# Tuning a minibinder against RspR, one mutant at a time

The starting design is a 67-residue helical minibinder, modelled against the HTH-type transcriptional repressor RspR from Bacillota.

Target sequence: MEIQELQKRDNLSEKAYIAIKEMILSGRLKQGEAISINSMTEILGISRTPITNACQKLEFEKFLTIVPKQGVIVNSITIDDARELYELRAAIESYSAKRAFDNIKQSDIEILKESLKIQRKYVECGNVYEFMKEDTNFHKFLLSKYNNTQFFSVINTLYDRAFMASLKSGEKSKRLYNNLKEHENIIEALEKKDKDAFVEAVEINILNGFINLTGNYQFK

Starting binder: DEDLRPVVRLWRPDRGYYPDPGPAVIKALLRRFAPDDPELIAAGDRFRDLSRDDQERFFEALLRASR

Modelled complex:
């Protein structure tokens, strides 16, 4: 098989991966839902092999479970899963914040402020899904200020699984406004050049995400 | 001038994932590195609607401009 043909096959598997992941993260495929590979080929207009390859990657990333000869089941996030995800996020993002502090410039702070404007707009118009995406982008931008490629390898999956946990718990308008305030506190600490307050504000924001999840979601 | 390579690497790890850093980051990148490029500005304004190949070309152009 030529290198060009291998690259073409990877592209179809990547398209399937993205499409299936968006269906999971948008809630179009619900947590705990079972779907056959054949149904996926009909929905996506993509043949079985790229879909199977995409599902194998999604299974490795813990988004679904392949049931041989039956299809796939979208994984359900438990409280223990959410706790472990948020603890790992807090560990990585707090350490990254500490290491990045001296490298954060005023131009970076202006990007964070613009993100916060966009977040506030989504909260005010009730667009929870877009708010959650921009919240993730706020955290990813901060993480990018400490260039550790091992953190980058791990963190995108953690953000997507935390997104699933938030979808399962449902929308909480009090949490959205609290999250905006917590992001304001992060920016204020940066503007005051207070490293300890900055690292603490980052950690508090992440841990409050988990605490609010448990307080507003009825796990059974 | 800021090094944008960590931004691109974080949103696009080693496996061709569609990068979507959000409007704030895209706007900042365009203001900084392509303020007078109407095709890149238009691409950035419609970033989510671009094909994956065009999204990759967008970030490649910004990386080139940032050097």
């Amino acid at each position: 098989m030529e290198i060009q043909e291998l690259q073409k096959r990877d592209n179809l598997s990547e398209k399937a991966y993205i499409a299936i992941k968006e269906m999971i993260l948008s809630g179009r495929l619900k947590q705990g839902e079972a779907i056959s590979i054949n149904s996926m080929t009909e929905i996506l207009g993509i043949s079985r092999t790229p879909i199977t390859n995409a599902c194998q990657k999604l299974e490795f990333e813990k988004f679904l479970t392949i049931v041989p000869k039956q299809g796939v089941i979208v994984n359900s996030i438990t409280i223990d899963d959410a706790r472990e995800l948020y603890e790992l996020r807090a560990a990585i993002e707090s350490y990254s914040a500490k290491r990045a502090f001296d490298n954060i410039k005023q131009s970076d702070i202006e990007i964070l402020k613009e993100s916060l404007k966009i977040q506030r707009k989504y909260v005010e118009c009730g667009n929870v899904y877009e708010f959650m995406k921009e919240d993730t982008n706020f955290h990813k931008f901060l993480l990018s200020k400490y260039n550790n490629t091992q953190f980058f390898s791990v963190i995108n999956t953690l953000y997507d699984r935390a997104f699933m946990a938030s979808l399962k718990s449902g929308e909480k308008s009090k949490r959205l406004y609290n999250n905006l305030k917590e992001h304001e506190n992060i920016i204020e600490a940066l503007e005051k050049k207070d490293k300890d307050a900055f690292v603490e504000a980052v950690e508090i924001n992440i841990l409050n995400g988990f605490i609010n999840l448990t307080g507003n979601y009825q796990f059974k | 001038d800021e090094d944008l390579r960590p931004v691109v690497r974080l949103w696009r790890p080693d496996r061709g994932y569609y990068p979507d850093p959000g409007p704030a980051v895209i706007k900042a990148l365009l203001r900084r590195f392509a303020p007078d490029d109407p095709e890149l500005i238009a691409a950035g304004d419609r970033f989510r609607d671009l094909s994956r190949d065009d999204q990759e070309r967008f970030f490649e152009a910004l990386l080139r401009a940032s050097r």

The binder's first helix rests Leu10 and Trp11 on a helical stretch around target Lys140, and the loop after it reaches target Tyr17, Lys133 and Asn137. Its second helix lies across target Ile111, Ile118 and Phe141, while its third pairs Arg48 with target Glu130.

All structures and effects here come from comparing computed models, not from measurements. Every mutation is in the binder, and each mutant is judged against the parent sequence, meaning the best design up to that point.

## Pro13Gln, Tyr17His and Tyr18Phe

In the binder's loop, Pro13 grazes target Asn156, Tyr17 leans on target Tyr17 and Ile18, and Tyr18 just reaches that isoleucine. Is this mutant predicted to strengthen or weaken binding? It is predicted to strengthen it, and becomes the parent sequence.

The binder shifts. Gln13 meets target Thr149 and Phe152, His17 hydrogen-bonds to target Tyr129, and Phe18 settles against target Tyr129, Lys133 and Phe163. Binder Asp14 also gains a salt bridge to target Lys140. The loop probably fits better, though no single mutation can be credited.

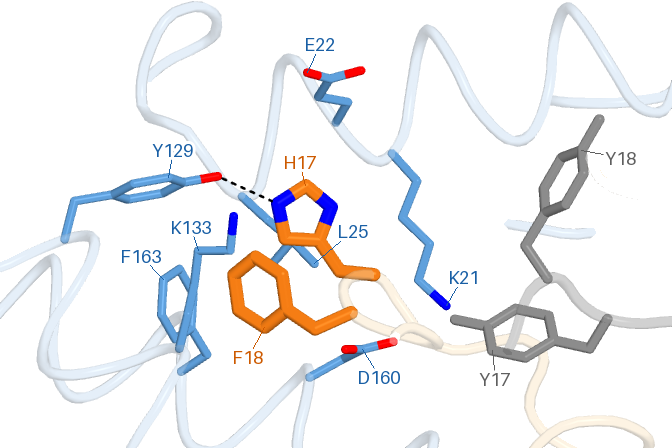
Tyr17His and Tyr18Phe near target Glu22, Tyr129 and Phe163, with the old binder laid onto the new pose, old side chains gray, new ones orange and target residues blue. The close-ups each come from a single predicted structure, whose polar contacts are dashed; the text goes by what most predictions agree on, which may be fewer bonds.

## Val7Ile, His17Ile and Gly22Ala

Binder Val7 and Gly22 only skim the target, whereas His17 bonds to target Tyr129 and, through its backbone, Asp160. Could these mutations give a tighter hold? No, the predicted hold is looser, and the parent sequence stays.

Ile17 still touches target Glu22 and Leu25 but loses both hydrogen bonds. Ile7 remains peripheral, Ala22 meets target Asn137, and binder Arg48 loses its salt bridge. The missing polar contacts may explain the decline.

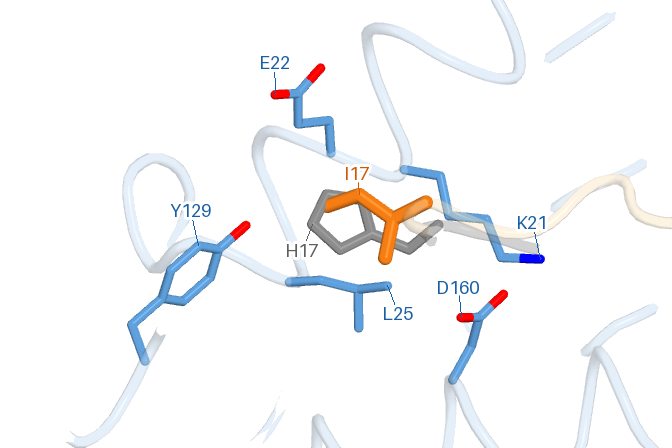
His17Ile beside target Glu22, Leu25, Tyr129 and Asp160.

## Gln13Met, Phe18Tyr and Val25Glu

Binder Gln13 and Phe18 hold their recently formed loop contacts, and Val25, in the second helix, rests on target Phe141. How would you describe the impact of these mutations on binding? Strongly negative, the prediction suggests, so they are dropped.

The model cannot place this mutant reliably. A charge against Phe141's nonpolar ring is a plausible cost, although the other mutations may contribute.

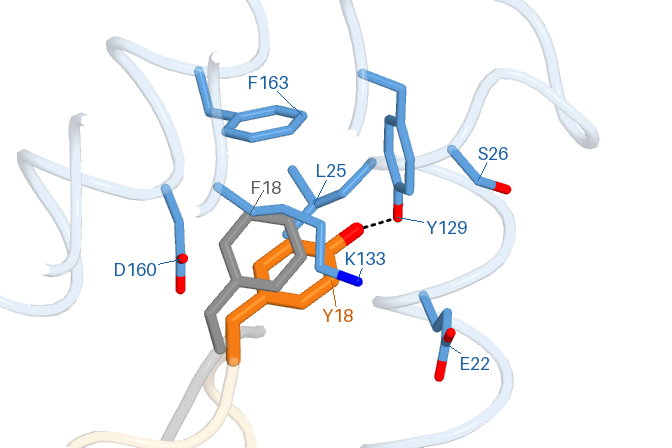
Phe18Tyr with target Tyr129, Lys133 and Phe163.

## Leu10Arg, Phe18Leu and Asp20Gly

Binder Leu10 lies against target Lys140 and Phe152, Phe18 against target Tyr129 and Phe163, and Asp20 brushes target Asn137. Should we expect stronger or weaker binding? Much weaker binding is predicted, and the parent sequence stands.

No dependable pose emerges. One suspect is Arg10, which would bring a positive charge close to a target lysine.

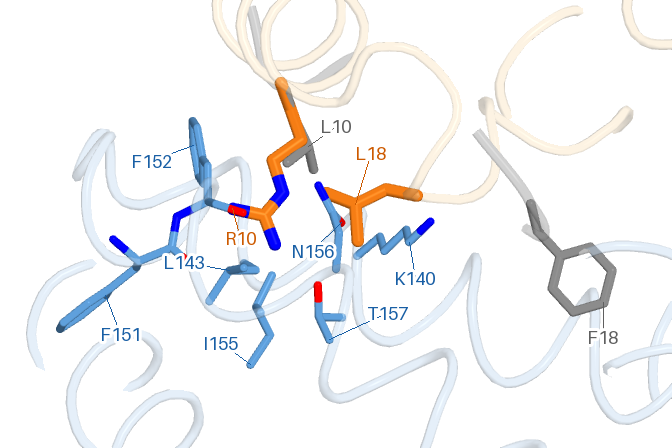
Phe18Leu and Leu10Arg laid onto the earlier pose, near target Lys140, Leu143 and Phe152.

## Arg48Val

Binder Arg48 forms a salt bridge with target Glu130 but also sits near the like-charged target Lys133. Could valine tighten the hold? No, the modelled hold is far looser, so arginine stays.

The binder's placement becomes uncertain. Valine is short, uncharged and a poorer helix former, so both the lost bridge and a less stable third helix could matter.

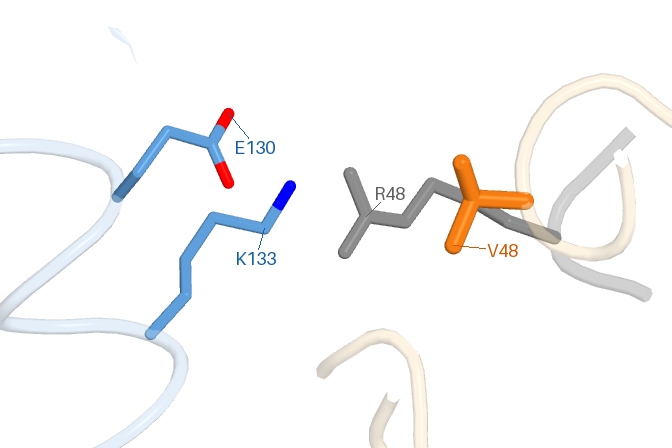
Arg48Val opposite target Glu130 and Lys133.

## Asp14Leu, Arg15His and Phe18Gly

In the binder's loop, Asp14 pairs with target Lys140, Arg15 pairs with target Glu14, and Phe18 touches target Tyr129 and Phe163. What impact would you expect on binding? The predicted impact is severely negative, and the mutant is set aside.

There is no trustworthy pose to inspect, but giving up salt bridges and a ring together probably strips the loop of much of its grip.

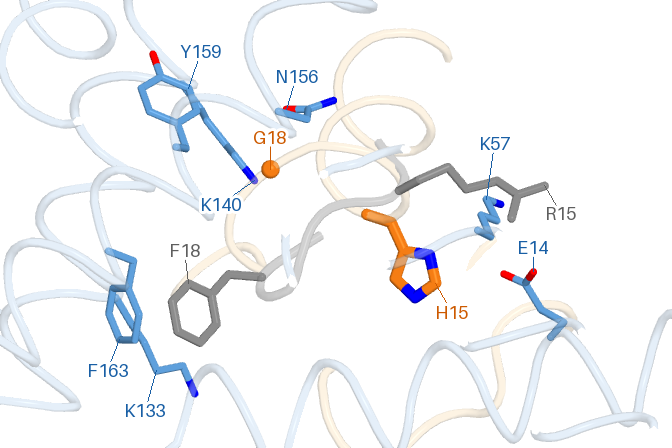
Phe18Gly and Arg15His laid onto the earlier pose, with target Glu14, Lys133 and Phe163.

## Glu2Lys, Arg9Leu and Ala28Leu

On the binder's first helix, Glu2 pairs with target Lys105 and Arg9 hydrogen-bonds to target Asn147; on its second, Ala28 touches target Ile111. Is binding predicted to strengthen or weaken? It is predicted to weaken sharply, so none is kept.

The model finds no convincing arrangement. Charge repulsion, a lost hydrogen bond and crowding at Ile111 are all possible causes.

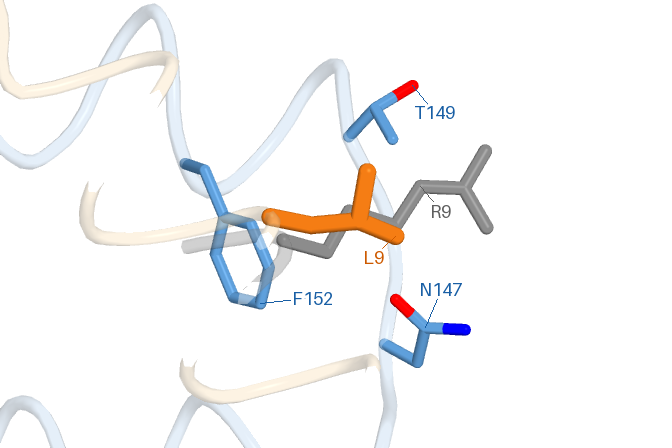
Arg9Leu near target Asn147, Thr149 and Phe152.

## Arg32Glu

Arg32, in the binder's second helix, lies near another positive charge, target Lys105. Could reversing its charge give a tighter hold? No, a far looser one is predicted, and Arg32 remains.

The mutant has no reliable placement. The parent's contacts do not explain this, since simple charge pairing would favor glutamate.

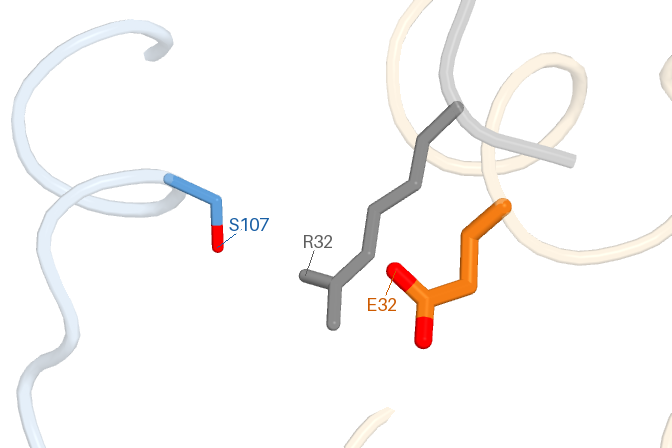
Arg32Glu with target Ser107.

## Pro21His

Pro21, in the binder's loop, makes only glancing contact with target Asn137. How would you describe the impact of histidine here? Very negative for predicted binding, so proline is retained.

The pose is left unresolved. Proline restricts the backbone, and may hold the loop in shape for its neighbors.

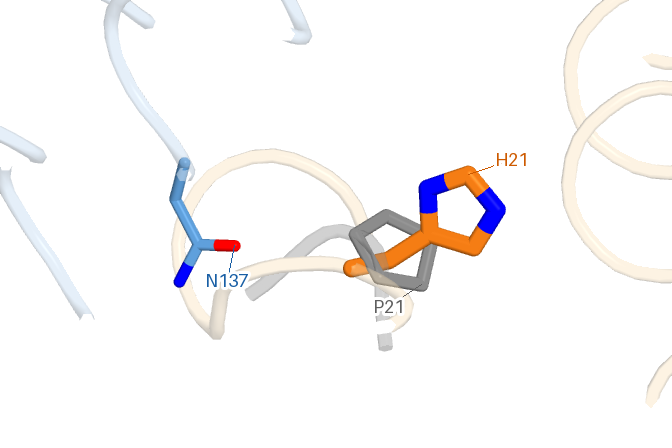
Pro21His beside target Asn137.

## Glu2Arg, Arg9Glu and Phe18Val

Binder Glu2 pairs with target Lys105, Arg9 lies along target Asn147, Thr149 and Phe152, and Phe18 meets target Tyr129, Lys133 and Phe163. Will predicted binding strengthen or weaken? It weakens greatly in the model, leaving the parent sequence unchanged.

Without a credible pose, the cost of the two charge reversals cannot be separated from that of the smaller loop side chain.

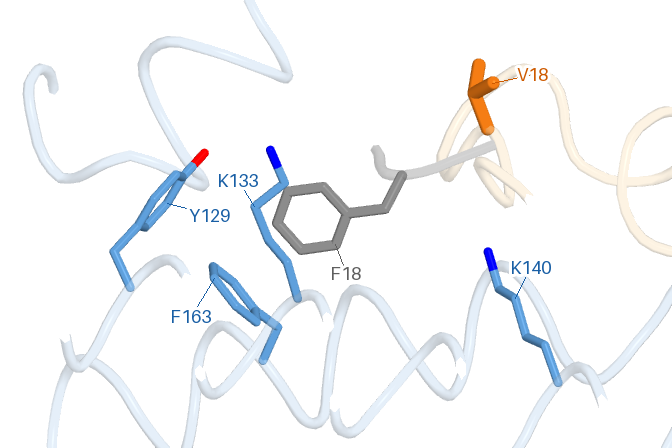
Phe18Val laid onto the earlier pose, near target Tyr129, Lys133 and Phe163.

## Pro6Gln

Pro6, in the binder's first helix, sits against target Ser144. Could glutamine give a tighter hold? Yes, a much tighter one is predicted, and this mutant becomes the parent sequence.

Gln6 hydrogen-bonds to the backbone of target Ser144. Farther away, binder His17 gains contact with target Phe163 and Phe18 with target Met132, although binder Asp3 loses a salt bridge to target Lys145. The new bond probably helps, and removing a proline may also steady the helix.

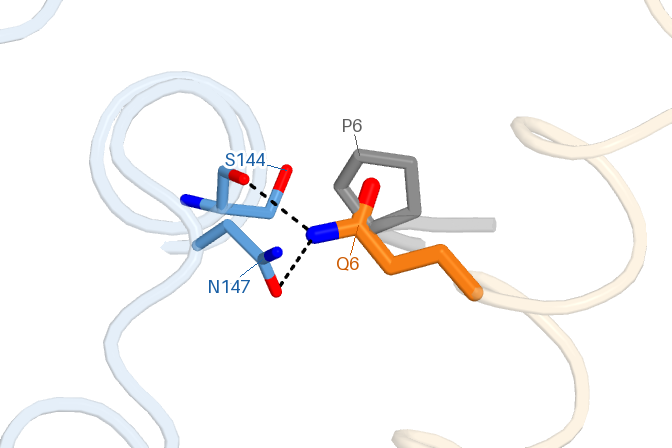
Pro6Gln beside target Ser144 and Asn147.

## Phe18Asn

Binder Phe18 now nestles among target Tyr129, Met132, Lys133, Thr136 and Phe163. What is the likely impact of asparagine on binding? Negative, by prediction, so phenylalanine stays.

Asn18 hydrogen-bonds to target Asn137 and the backbone of Lys133, but keeps packing only with that lysine. The new bonds apparently do not repay the lost nonpolar contact.

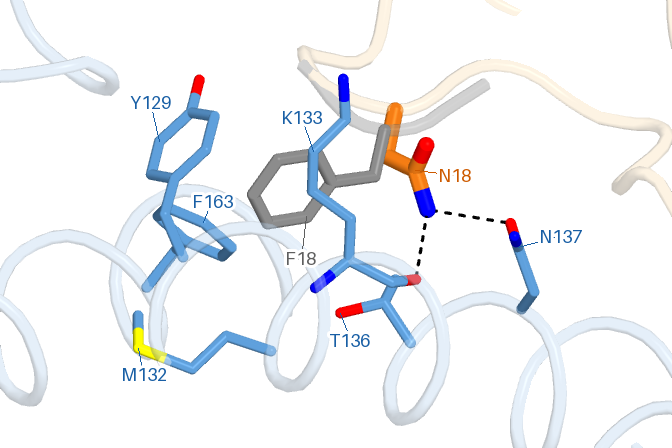
Phe18Asn among target Tyr129, Lys133, Thr136 and Asn137.

## Leu10Tyr, Gly16Lys and Lys27Tyr

Binder Leu10 touches target Ser144 and Phe152, Gly16 in the loop skims the surface, and Lys27 in the second helix pairs with target Glu114. Is this mutant predicted to bind more strongly or more weakly? Far more weakly, the model says, and it is discarded.

The binder moves. Tyr10 hardly reaches target Ser144, Lys16 approaches the like-charged target Lys57, and Tyr27 touches target Glu114 and Ile118 without a salt bridge. Binder Arg31 takes over that bridge, but Asp14 loses its bonds to target Lys140 and Asn156. Added bulk and repulsion may together unseat the loop.

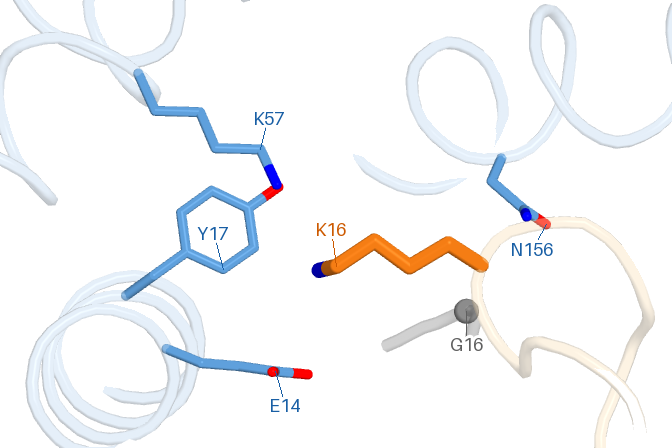
Gly16Lys near target Glu14, Lys57 and Asn156, with the old binder laid onto the new pose.

## Phe18Glu

The largely nonpolar patch around binder Phe18 includes the positive target Lys133. Could glutamate tighten the hold? No, the computed hold is much looser, and the mutation is not kept.

Glu18 leaves the patch and touches only target Lys140. Binder His17 loses its bond to target Glu22 and contact with Leu25, bonding to target Lys21 instead. A charge seems poorly suited here, and appears to disturb its neighbors.

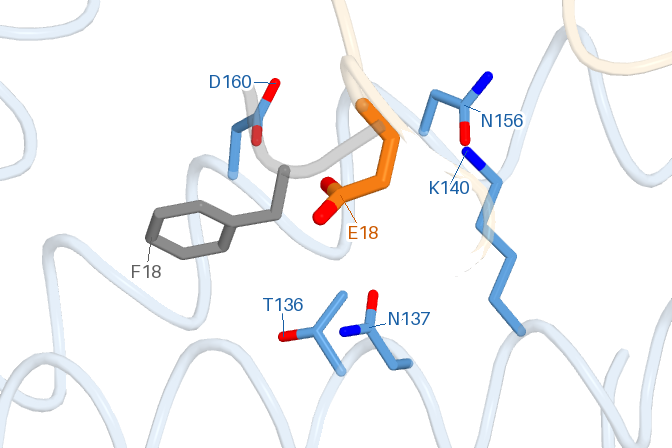
Phe18Glu near target Thr136, Asn137 and Lys140, with the old binder laid onto the new pose.

## Asp20Ala

Asp20, in the binder's loop, now rests against target Lys140 without forming a salt bridge. How would you describe the impact of alanine? Positive for predicted binding, so Ala20 joins the parent sequence.

Alanine touches the same lysine, so the contacts offer no clear explanation. Perhaps it avoids the cost of shielding an unpaired charge from water.

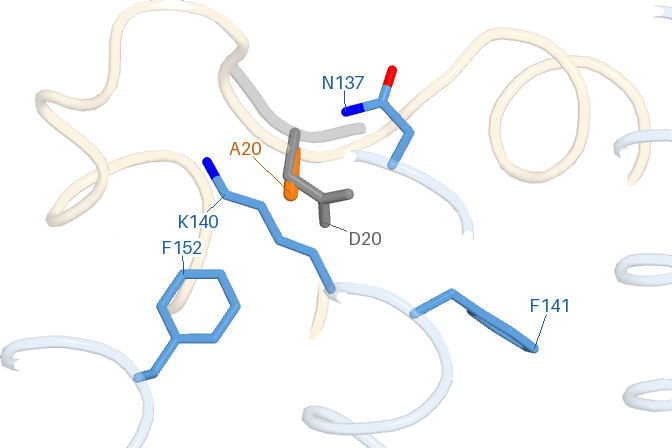
Asp20Ala with target Asn137, Lys140 and Phe141.

## Phe18Thr

Binder Phe18 still covers its patch, while its backbone bonds to target Asn137 and Lys140. Is threonine predicted to strengthen or weaken binding? Neither; predicted binding stays about the same, and the parent sequence keeps phenylalanine.

Thr18 retains contact with target Lys133 and Thr136 and the backbone bond to Lys140. A ring therefore seems dispensable, at least alongside Ala20. Threonine's methyl group may preserve packing at Thr136 that asparagine and glutamate both lose.

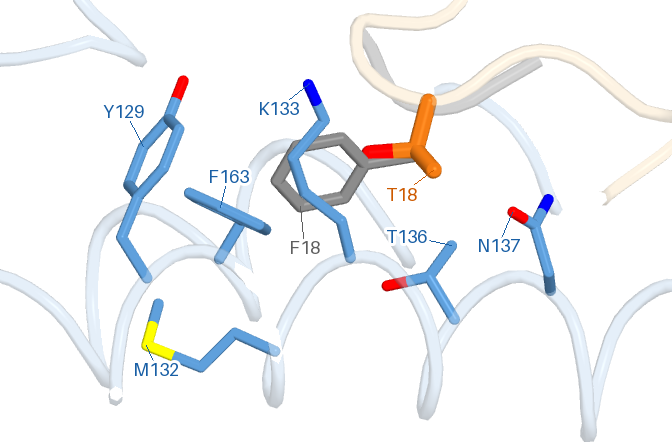
Phe18Thr among target Tyr129, Lys133, Thr136 and Phe163.

## Asp14Tyr, His17Phe and Ala28Gly

Binder Asp14 bonds to target Lys140 and Asn156, His17 bonds to target Glu22 and Tyr129, and Ala28 meets target Ile111. Could these mutations give a tighter hold? No, a far looser hold is expected, and they are rejected.

The model settles on no firm pose. Tyrosine cannot keep the salt bridge, phenylalanine lacks histidine's hydrogen-bonding nitrogens, and glycine tends to loosen helices, so any could contribute.

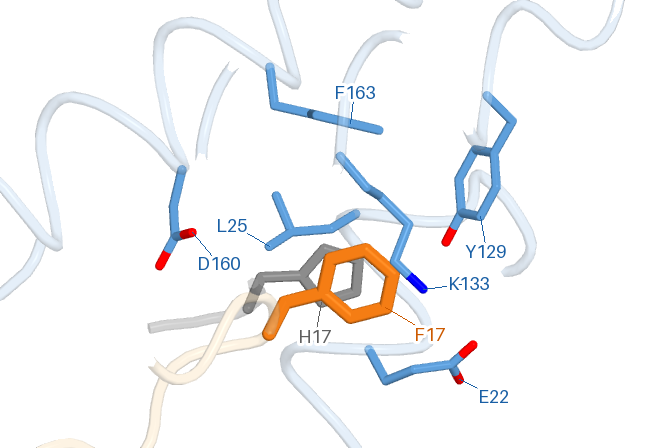
His17Phe near target Glu22, Leu25, Tyr129 and Phe163.

## What RspR wants from a binder

The best design carries Pro6Gln, Pro13Gln, Tyr17His, Tyr18Phe and Asp20Ala. It ranks far above the start, with a confidently predicted interface.

Its sequence: DEDLRQVVRLWRQDRGHFPAPGPAVIKALLRRFAPDDPELIAAGDRFRDLSRDDQERFFEALLRASR

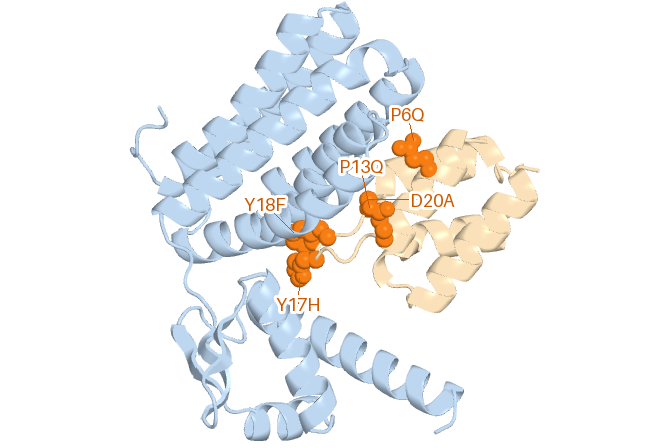
The whole final complex, with the target pale blue, the binder pale orange and side chains that differ from the start as orange spheres.

The predictions favor a binder whose loop carries much of the interface. That means an acid at position 14 for target Lys140, a base at 15 for target Glu14, and a hydrogen-bonding ring at 17 for target Glu22 and Tyr129, although these positions are only tested in combinations. Single mutations support phenylalanine or threonine at 18 against target Lys133 and Thr136, a small neutral residue at 20, and proline at 21.

On the binder's helices, the models favor glutamine at 6 for the backbone of target Ser144, arginine at 48 for target Glu130 and Glu134, and keeping Arg32. The best design also sets nonpolar Leu10, Val25 and Ala28 against target Phe152, Phe141 and Ile111, respectively, and pairs Lys27 with target Glu114.

The predictions argue against asparagine and especially glutamate at binder position 18, against combinations that strip the loop's polar bonds, and against reversing a charge merely because a like charge lies nearby.